Researcher: The target is an acyl carrier protein from Bacillota: MQTAYENEIKERVIEVVKRNSMFNAENVSESSNIRRDHGIDSIKMVELVVDLEDEFDIEVDSCSLSFENFSTVELIIRYVIGKAGNGGEA

The starting nanobody, numbered sequentially along its chain, is: QVQLVESGGGLVQPGRSLRLSCAASGYIRNFRYMAWYRQAPGKQRELVASILSNGYASYADSVKGRFTISRDNGKNTVYLQMNSLKPEDTAVYYCNVGSRKYWGQGTQVTVSS

Modelled complex:
Amino acid sequence: MQTAYENEIKERVIEVVKRNSMFNAENVSESSNIRRDHGIDSIKMVELVVDLEDEFDIEVDSCSLSFENFSTVELIIRYVIGKAGNGGEA
Amino acid sequence: QVQLVESGGGLVQPGRSLRLSCAASGYIRNFRYMAWYRQAPGKQRELVASILSNGYASYADSVKGRFTISRDNGKNTVYLQMNSLKPEDTAVYYCNVGSRKYWGQGTQVTVSS
């Protein structure tokens, strides 16, 4: 069961990714690969992560900054939910 | 409330070096990210290099091996060491803090013989 909170995070992540996309911004979805589908290469991924930190008031560990962890929008959403929610939906 | 002060630009011959500095002051929620952009006449502003507070640095392909970004966290200052300068490096260089949130006025770098 997905909460309204998690749906809000999903929508906000998609919006942040759209703002950072080099192309096909209107087609950003959970399945999107940010480099291949939207032109977000390694230097631009750092900007995306910082935008996410500002959007959600979180800090991303620098050891987590890699395409292995941030290659798709789905992975980004999961990361943000884990950081921003810090567990407890009440 | 946020002030970014850039310095170090100028006119140099090809093959020479310049070092840019940018000191950030005031309240900036996200001092973690500092970067240098540049914009040549008639071109889009492009990201040149970025650095996180832990020293993680990234570079555009066009400057790898020639430019080095560094920072002094105690002074909230970011540097760009530009070696082996080429005419195509001619641009206004902008300091950025907070991923396109705060910008300096820009400093002109001109590489010409």
């Amino acid at each position: 069961m997905q909460t309204a909170y998690e749906n809000e995070i999903k929508e906000r992540v998609i919006e942040v990714v759209k703002r950072n996309s080099m192309f096909n911004a209107e087609n950003v979805s959970e399945s999107s690969n940010i480099r291949r589908d939207h032109g977000i290469d390694s230097i631009k991924m750092v900007e995306l992560v910082v935008d996410l930190e500002d959007e959600f008031d979180i800090e991303v560990d620098s050891c987590s900054l890699s395409f292995e962890n941030f290659s798709t929008v789905e992975l980004i959403i999961r990361y943000v939910i884990g950081k921003a929610g810090n567990g407890g939906e009440a | 409330q946020v002030q970014l002060v850039e310095s170090g630009g100028g006119l140099v011959q090809p093959g020479r070096s310049l070092r840019l500095s940018c000191a950030a002051s005031g309240y900036i929620r996200n001092f973690r990210y500092m970067a240098w952009y540049r914009q040549a006449p008639g071109k889009q502003r492009e990201l040149v290099a970025s650095i996180l507070s832990n020293g993680y640095a990234s570079y555009a392909d066009s400057v790898k091996g020639r430019f080095t970004i560094s920072r002094d966290n105690g002074k909230n200052t970011v540097y760009l060491q530009m070696n082996s300068l080429k005419p195509e490096d001619t641009a206004v260089y902008y300091c950025n803090v907070g991923s396109r949130k705060y910008w300096g006025q820009g400093t002109q770098v001109t590489v010409s013989s």

Modeller: Every structure and binding outcome discussed here is a computational prediction, not a measurement.

Researcher: Take R32→Y + Y59→I. The binder's R32, in CDR1, forms salt bridges with target E53 and E59 and hydrogen-bonds to the backbone of V60. Y59, in CDR2, grazes target I43. Is the variant predicted to enhance affinity, reduce it or be neutral?

Modeller: Reduce it, and no reliable bound structure emerges. Tyrosine cannot replace arginine's charge pairing, a plausible cause, though either swap could be responsible.

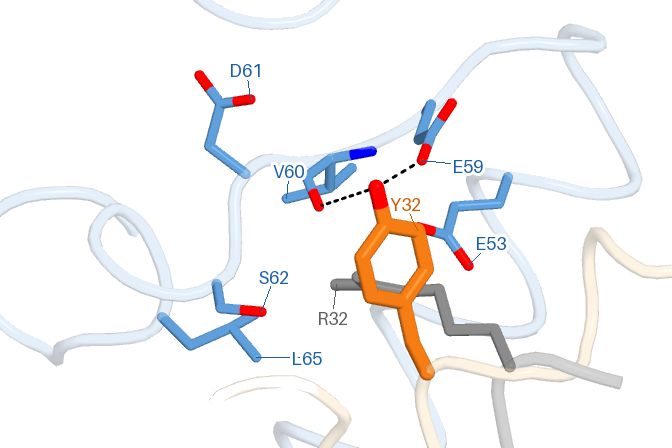
R32→Y near target E53, E59 and V60, with the old side chain gray, the new one orange and target residues blue. The close-ups each come from a single predicted structure, whose polar contacts are dashed; only those that persist from model to model count as bonds in the text.

Researcher: S99→T + R100→H, in CDR3. S99 rests on target V50 and hydrogen-bonds to D51. R100 hydrogen-bonds to target N20 and pairs with D51. Keep or toss?

Modeller: Toss; predicted binding worsens, with no convincing placement. Histidine is shorter and mostly uncharged, so it may not sustain the salt bridge.

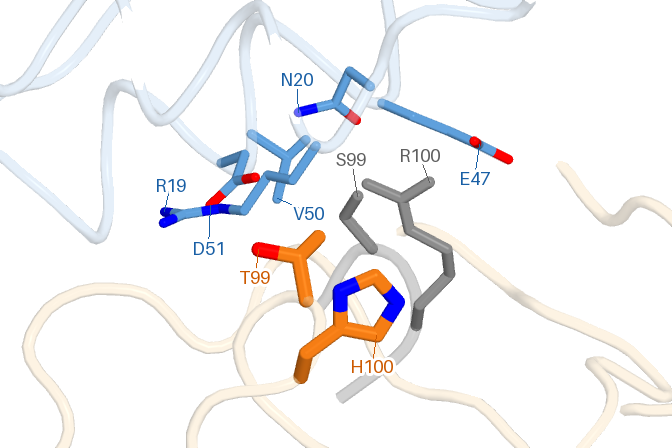
S99→T + R100→H near target N20, V50 and D51.

Researcher: Now that same pair plus A57→T, at a CDR2 position without steady target contact. True or false: this strengthens predicted binding.

Modeller: False; it weakens, and the placement is again uncertain. Suspicion falls on the shared CDR3 swaps, without separating them.

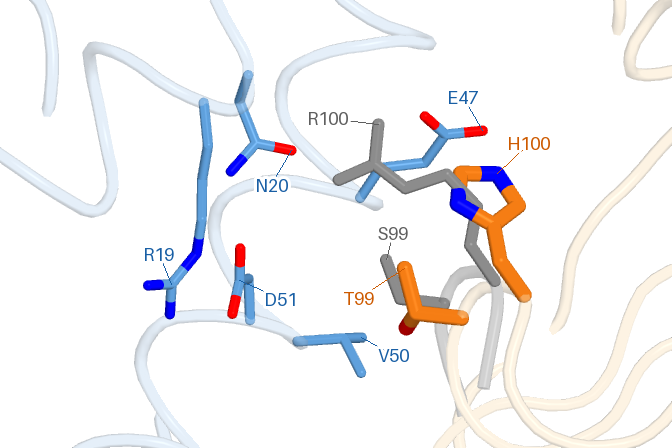
S99→T + R100→H beside target R19, N20, E47, V50 and D51.

Researcher: How would you classify Y59→F alone, at the residue grazing target I43?

Modeller: Affinity-enhancing in the prediction, making this the best design so far. F59 still only brushes I43, and the binder's S99 loses its hydrogen bond to target D51. The contacts don't explain the gain.

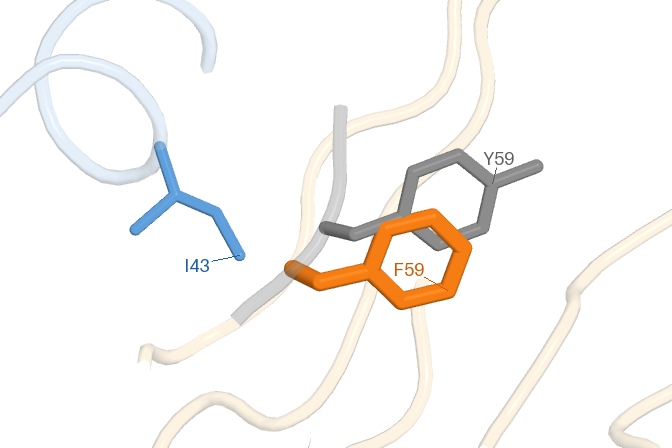
Y59→F beside target I43.

Researcher: S58→N, where the CDR2 serine sits against target I43. Keep or toss?

Modeller: Toss; predicted binding is far worse, with no dependable complex. A larger polar amide probably fits poorly against that hydrophobic helix residue.

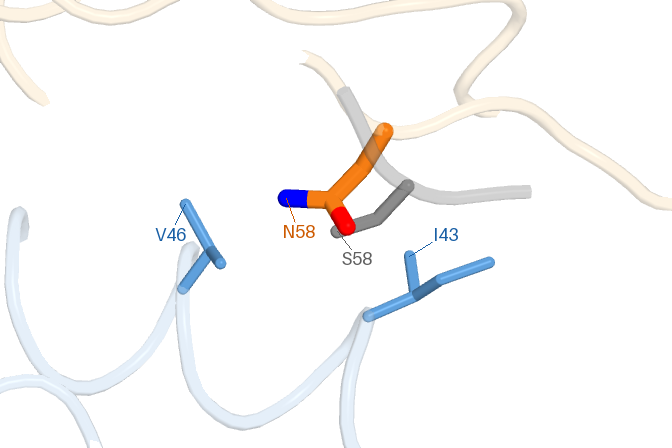
S58→N near target I43 and V46.

Researcher: True or false: N30→T + S58→A + S99→V strengthens predicted binding. N30, in CDR1, has no stable contact, while S58 lies against target I43 and S99 against V50.

Modeller: True, and all three carry forward. T30 stays out of contact, A58 retains I43, and V99 covers target E47 as well as V50. The binder's Y33 gains a hydrogen bond to E47, while R100 stops packing against it. Nonpolar side chains plausibly suit I43 and V50, but no single swap can take the credit.

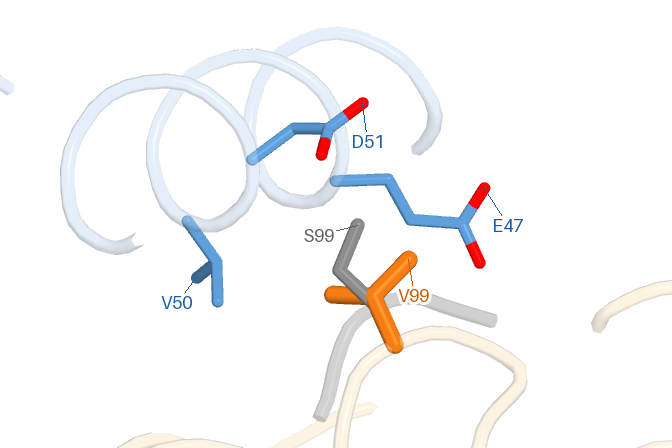
S99→V among target E47, V50 and D51.

Researcher: Classify I28→T + N54→D. I28, in CDR1, makes no lasting contact, and N54, in CDR2, hydrogen-bonds to target S62.

Modeller: Predicted to enhance affinity, so this becomes the best design so far. T28 remains out of contact and the binder's D54 keeps the S62 bond. V99 now also touches target D51, and R100 sits near the similarly charged target R19. Aspartate may accept the serine's hydrogen bond better, though the threonine could contribute too.

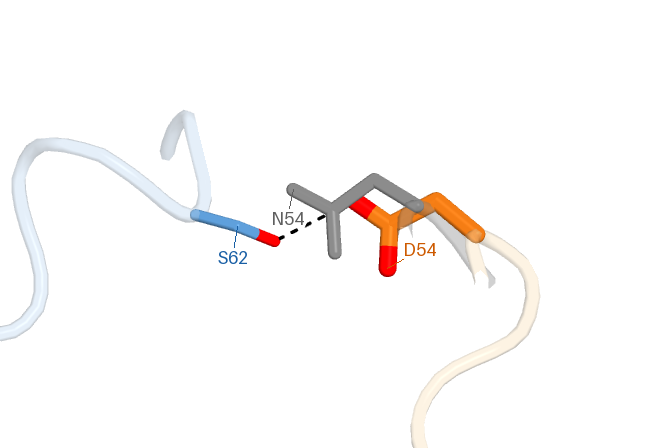
N54→D beside target S62.

Researcher: Keep or toss A58→V, at the alanine against target I43?

Modeller: Toss; modelled binding worsens. Valine reaches target V46 as well as I43, and the binder's R32 picks up V50, but V99 loses D51. The extra bulk may shift how the binder sits, so more contact need not help.

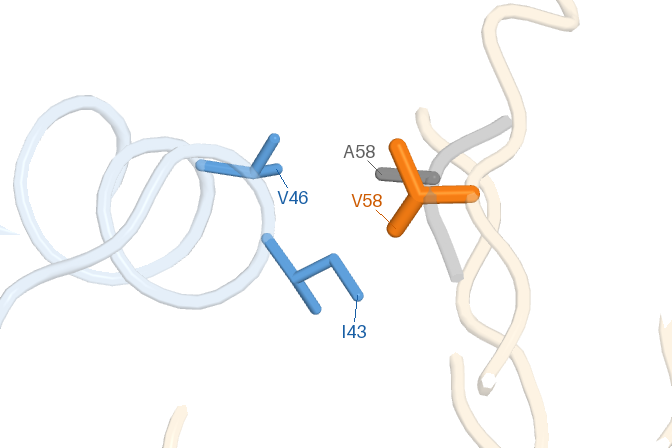
A58→V near target I43 and V46.

Researcher: R32→F + L52→Y + F59→Q. R32 holds target E53 and the V60 backbone, L52 in CDR2 leans on V46, and F59 skims I43. True or false: predicted binding strengthens.

Modeller: False; it gets much weaker, and no trustworthy arrangement appears. Phenylalanine cannot make arginine's polar bonds, and tyrosine may crowd V46. The ring at 59 also goes, so the cause is unresolved.

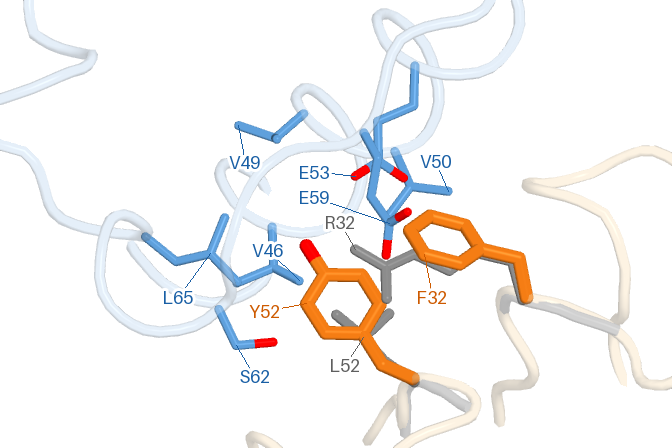
L52→Y + R32→F laid onto the earlier design's pose, near target V46, V50, E53 and E59.

Researcher: Classify Y56→N. This CDR2 tyrosine lies across target V46, S62 and L65.

Modeller: Affinity-reducing, by prediction. Asparagine retains only S62. Elsewhere, the binder's V99 loses target D51 and R100 moves away from R19. The ring probably matters because it covers hydrophobic V46 and L65, which a short amide cannot do.

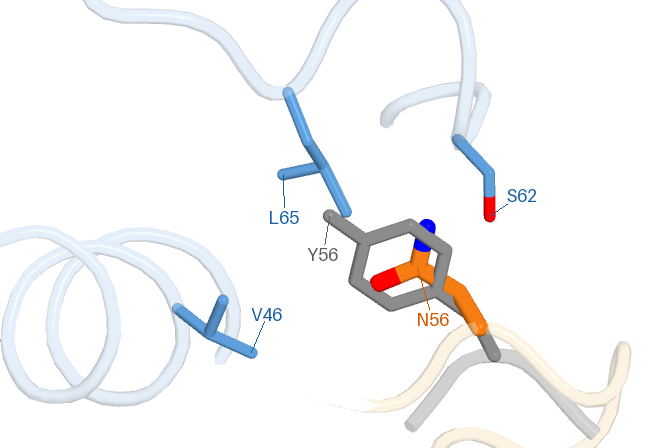
Y56→N near target V46, S62 and L65.

Researcher: Y33→K + Y56→F + V99→G. Y33, in CDR1, hydrogen-bonds to target E47 and packs against E47 and V50. Y56 covers V46, S62 and L65, and V99 touches E47, V50 and D51. Keep or toss?

Modeller: Toss; computed binding is far worse. F56 preserves the tyrosine's contacts, but K33 keeps only V50 and G99 has no steady partner. The binder's R100 also leaves target R19 and K44. Lost packing around E47 and V50 is the likeliest explanation.

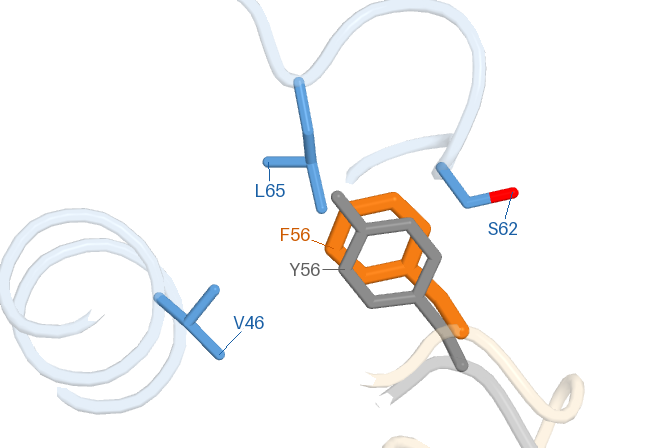
Y56→F against target V46, S62 and L65.

Researcher: True or false: T28→S + A58→N + F59→Y improves predicted binding. T28 is out of contact, A58 meets target I43, and F59 just brushes it.

Modeller: False; it is much weaker, although the contacts look unchanged. Asparagine at 58 already fared badly alone, and tyrosine at 59 undoes an earlier gain, so both are suspects.

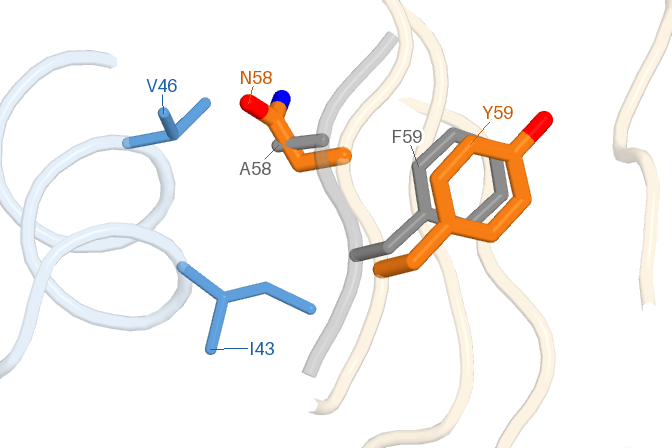
A58→N + F59→Y near target I43 and V46.

Researcher: Classify A57→P, where the alanine has no steady hold on the target.

Modeller: Predicted to enhance affinity, giving a new best design so far. Proline makes no steady contact either, so contacts don't account for it. Its restricted backbone might stabilize CDR2 between Y56 and A58, but that is conjecture.

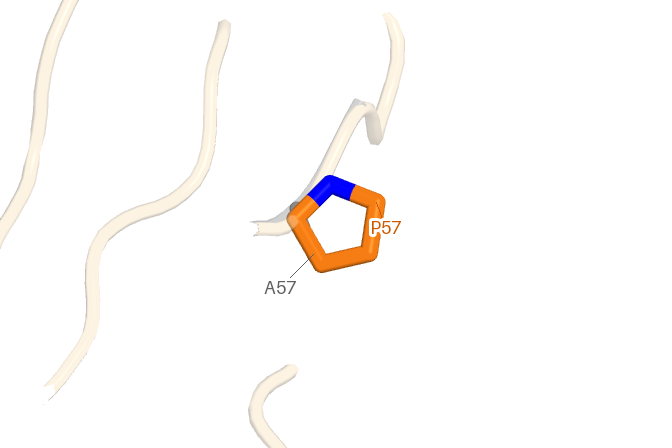
A57→P, with no target residue close enough to draw.

Researcher: L52→F + A58→M + F59→V. L52 rests on target V46, A58 rests on I43, and F59 grazes I43. Keep or toss?

Modeller: Toss; predicted binding falls sharply, with no credible placement. Enlarging both 52 and 58 may overcrowd this stretch of target helix, and losing the ring at 59 could add to the damage.

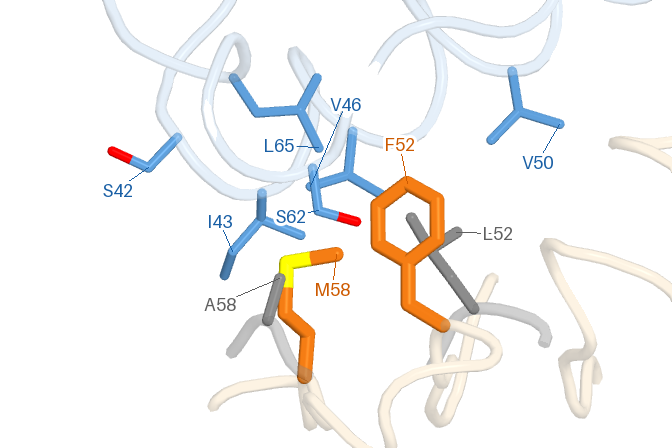
L52→F + A58→M near target I43, V46 and V50.

Researcher: True or false: Y33→L strengthens predicted binding. The tyrosine packs against target E47 and V50 and hydrogen-bonds to E47.

Modeller: False; it is essentially unchanged, and Y33 stays. Leucine keeps the packing without the hydrogen bond. The binder's R32 gains target V50, while R100 loses its D51 salt bridge but escapes the positive charges of R19 and K44. Those shifts may offset each other, and packing seems to matter more at 33 than the hydroxyl.

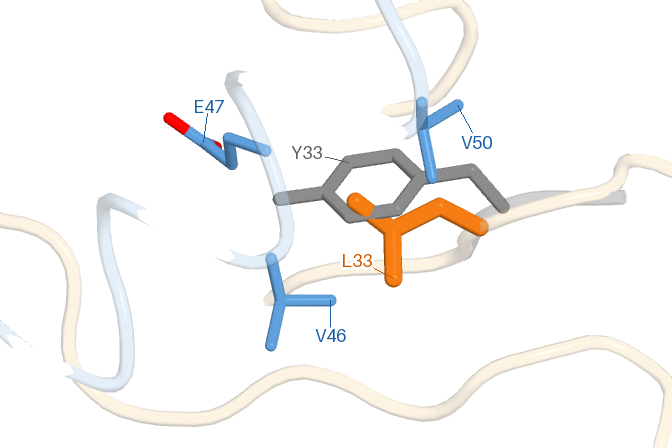
Y33→L near target V46, E47 and V50.

Researcher: Classify R32→K + D54→S + F59→Y. R32 bonds to target E53 and the V60 backbone, the binder's D54 bonds to S62, and F59 skims I43.

Modeller: Strongly affinity-reducing in the prediction. K32 keeps the E53 salt bridge but loses the backbone bond, S54 still bonds to S62, and Y59 still skims I43. The binder's L47 loses target K44, and Y56 loses S62. Arginine's branched tip may offer something lysine lacks, but the other swaps, including the reversal at 59, cloud that inference.

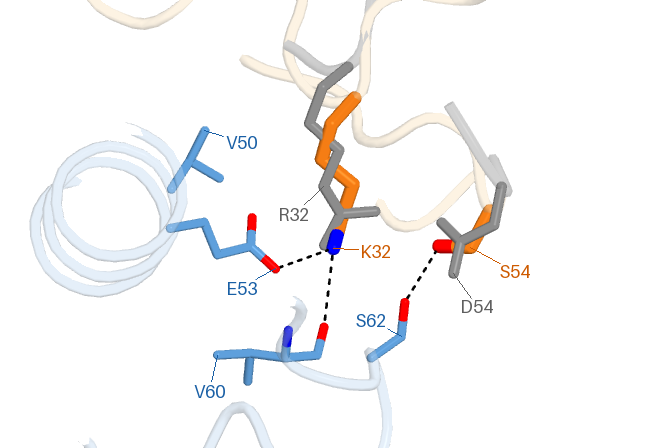
R32→K + D54→S near target E53, V60 and S62.

Researcher: Which design is best overall?

Modeller: The one carrying I28→T + N30→T + N54→D + A57→P + S58→A + Y59→F + S99→V. It has a confidently modelled interface and is predicted to bind far better than the start: QVQLVESGGGLVQPGRSLRLSCAASGYTRTFRYMAWYRQAPGKQRELVASILSDGYPAFADSVKGRFTISRDNGKNTVYLQMNSLKPEDTAVYYCNVGVRKYWGQGTQVTVSS

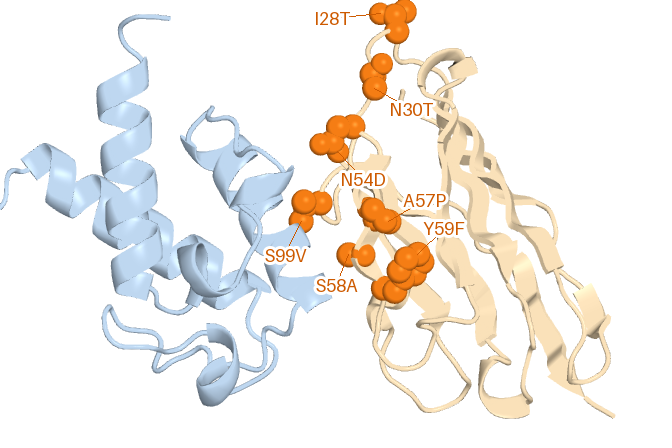
The whole final complex, with the target pale blue, the binder pale orange and side chains that differ from the start as orange spheres.

Researcher: What does this target want from a binder?

Modeller: The predictions favor close nonpolar packing along the target helix bearing I43, V46 and V50. On the binder, that means small alanine at 58, leucine at 52 and framework position 47, valine at 99, and tyrosine or leucine at 33. A ring at 56 suits the neighboring S62 and L65.

Around that patch, they favor polar partners: binder R32 for target E53 and the V60 backbone, R100 for N20, E47 and D51, framework Y37 for E47, and aspartate at 54 for S62. Both arginines were only replaced alongside other swaps, so their importance is inferred. F59 and P57 help with little or no direct contact.

The predictions disfavor larger side chains at 58 and a short polar one at 56. Less certainly, they argue against aromatics at 52, replacing either arginine, and stripping away the packing at 33 and 99.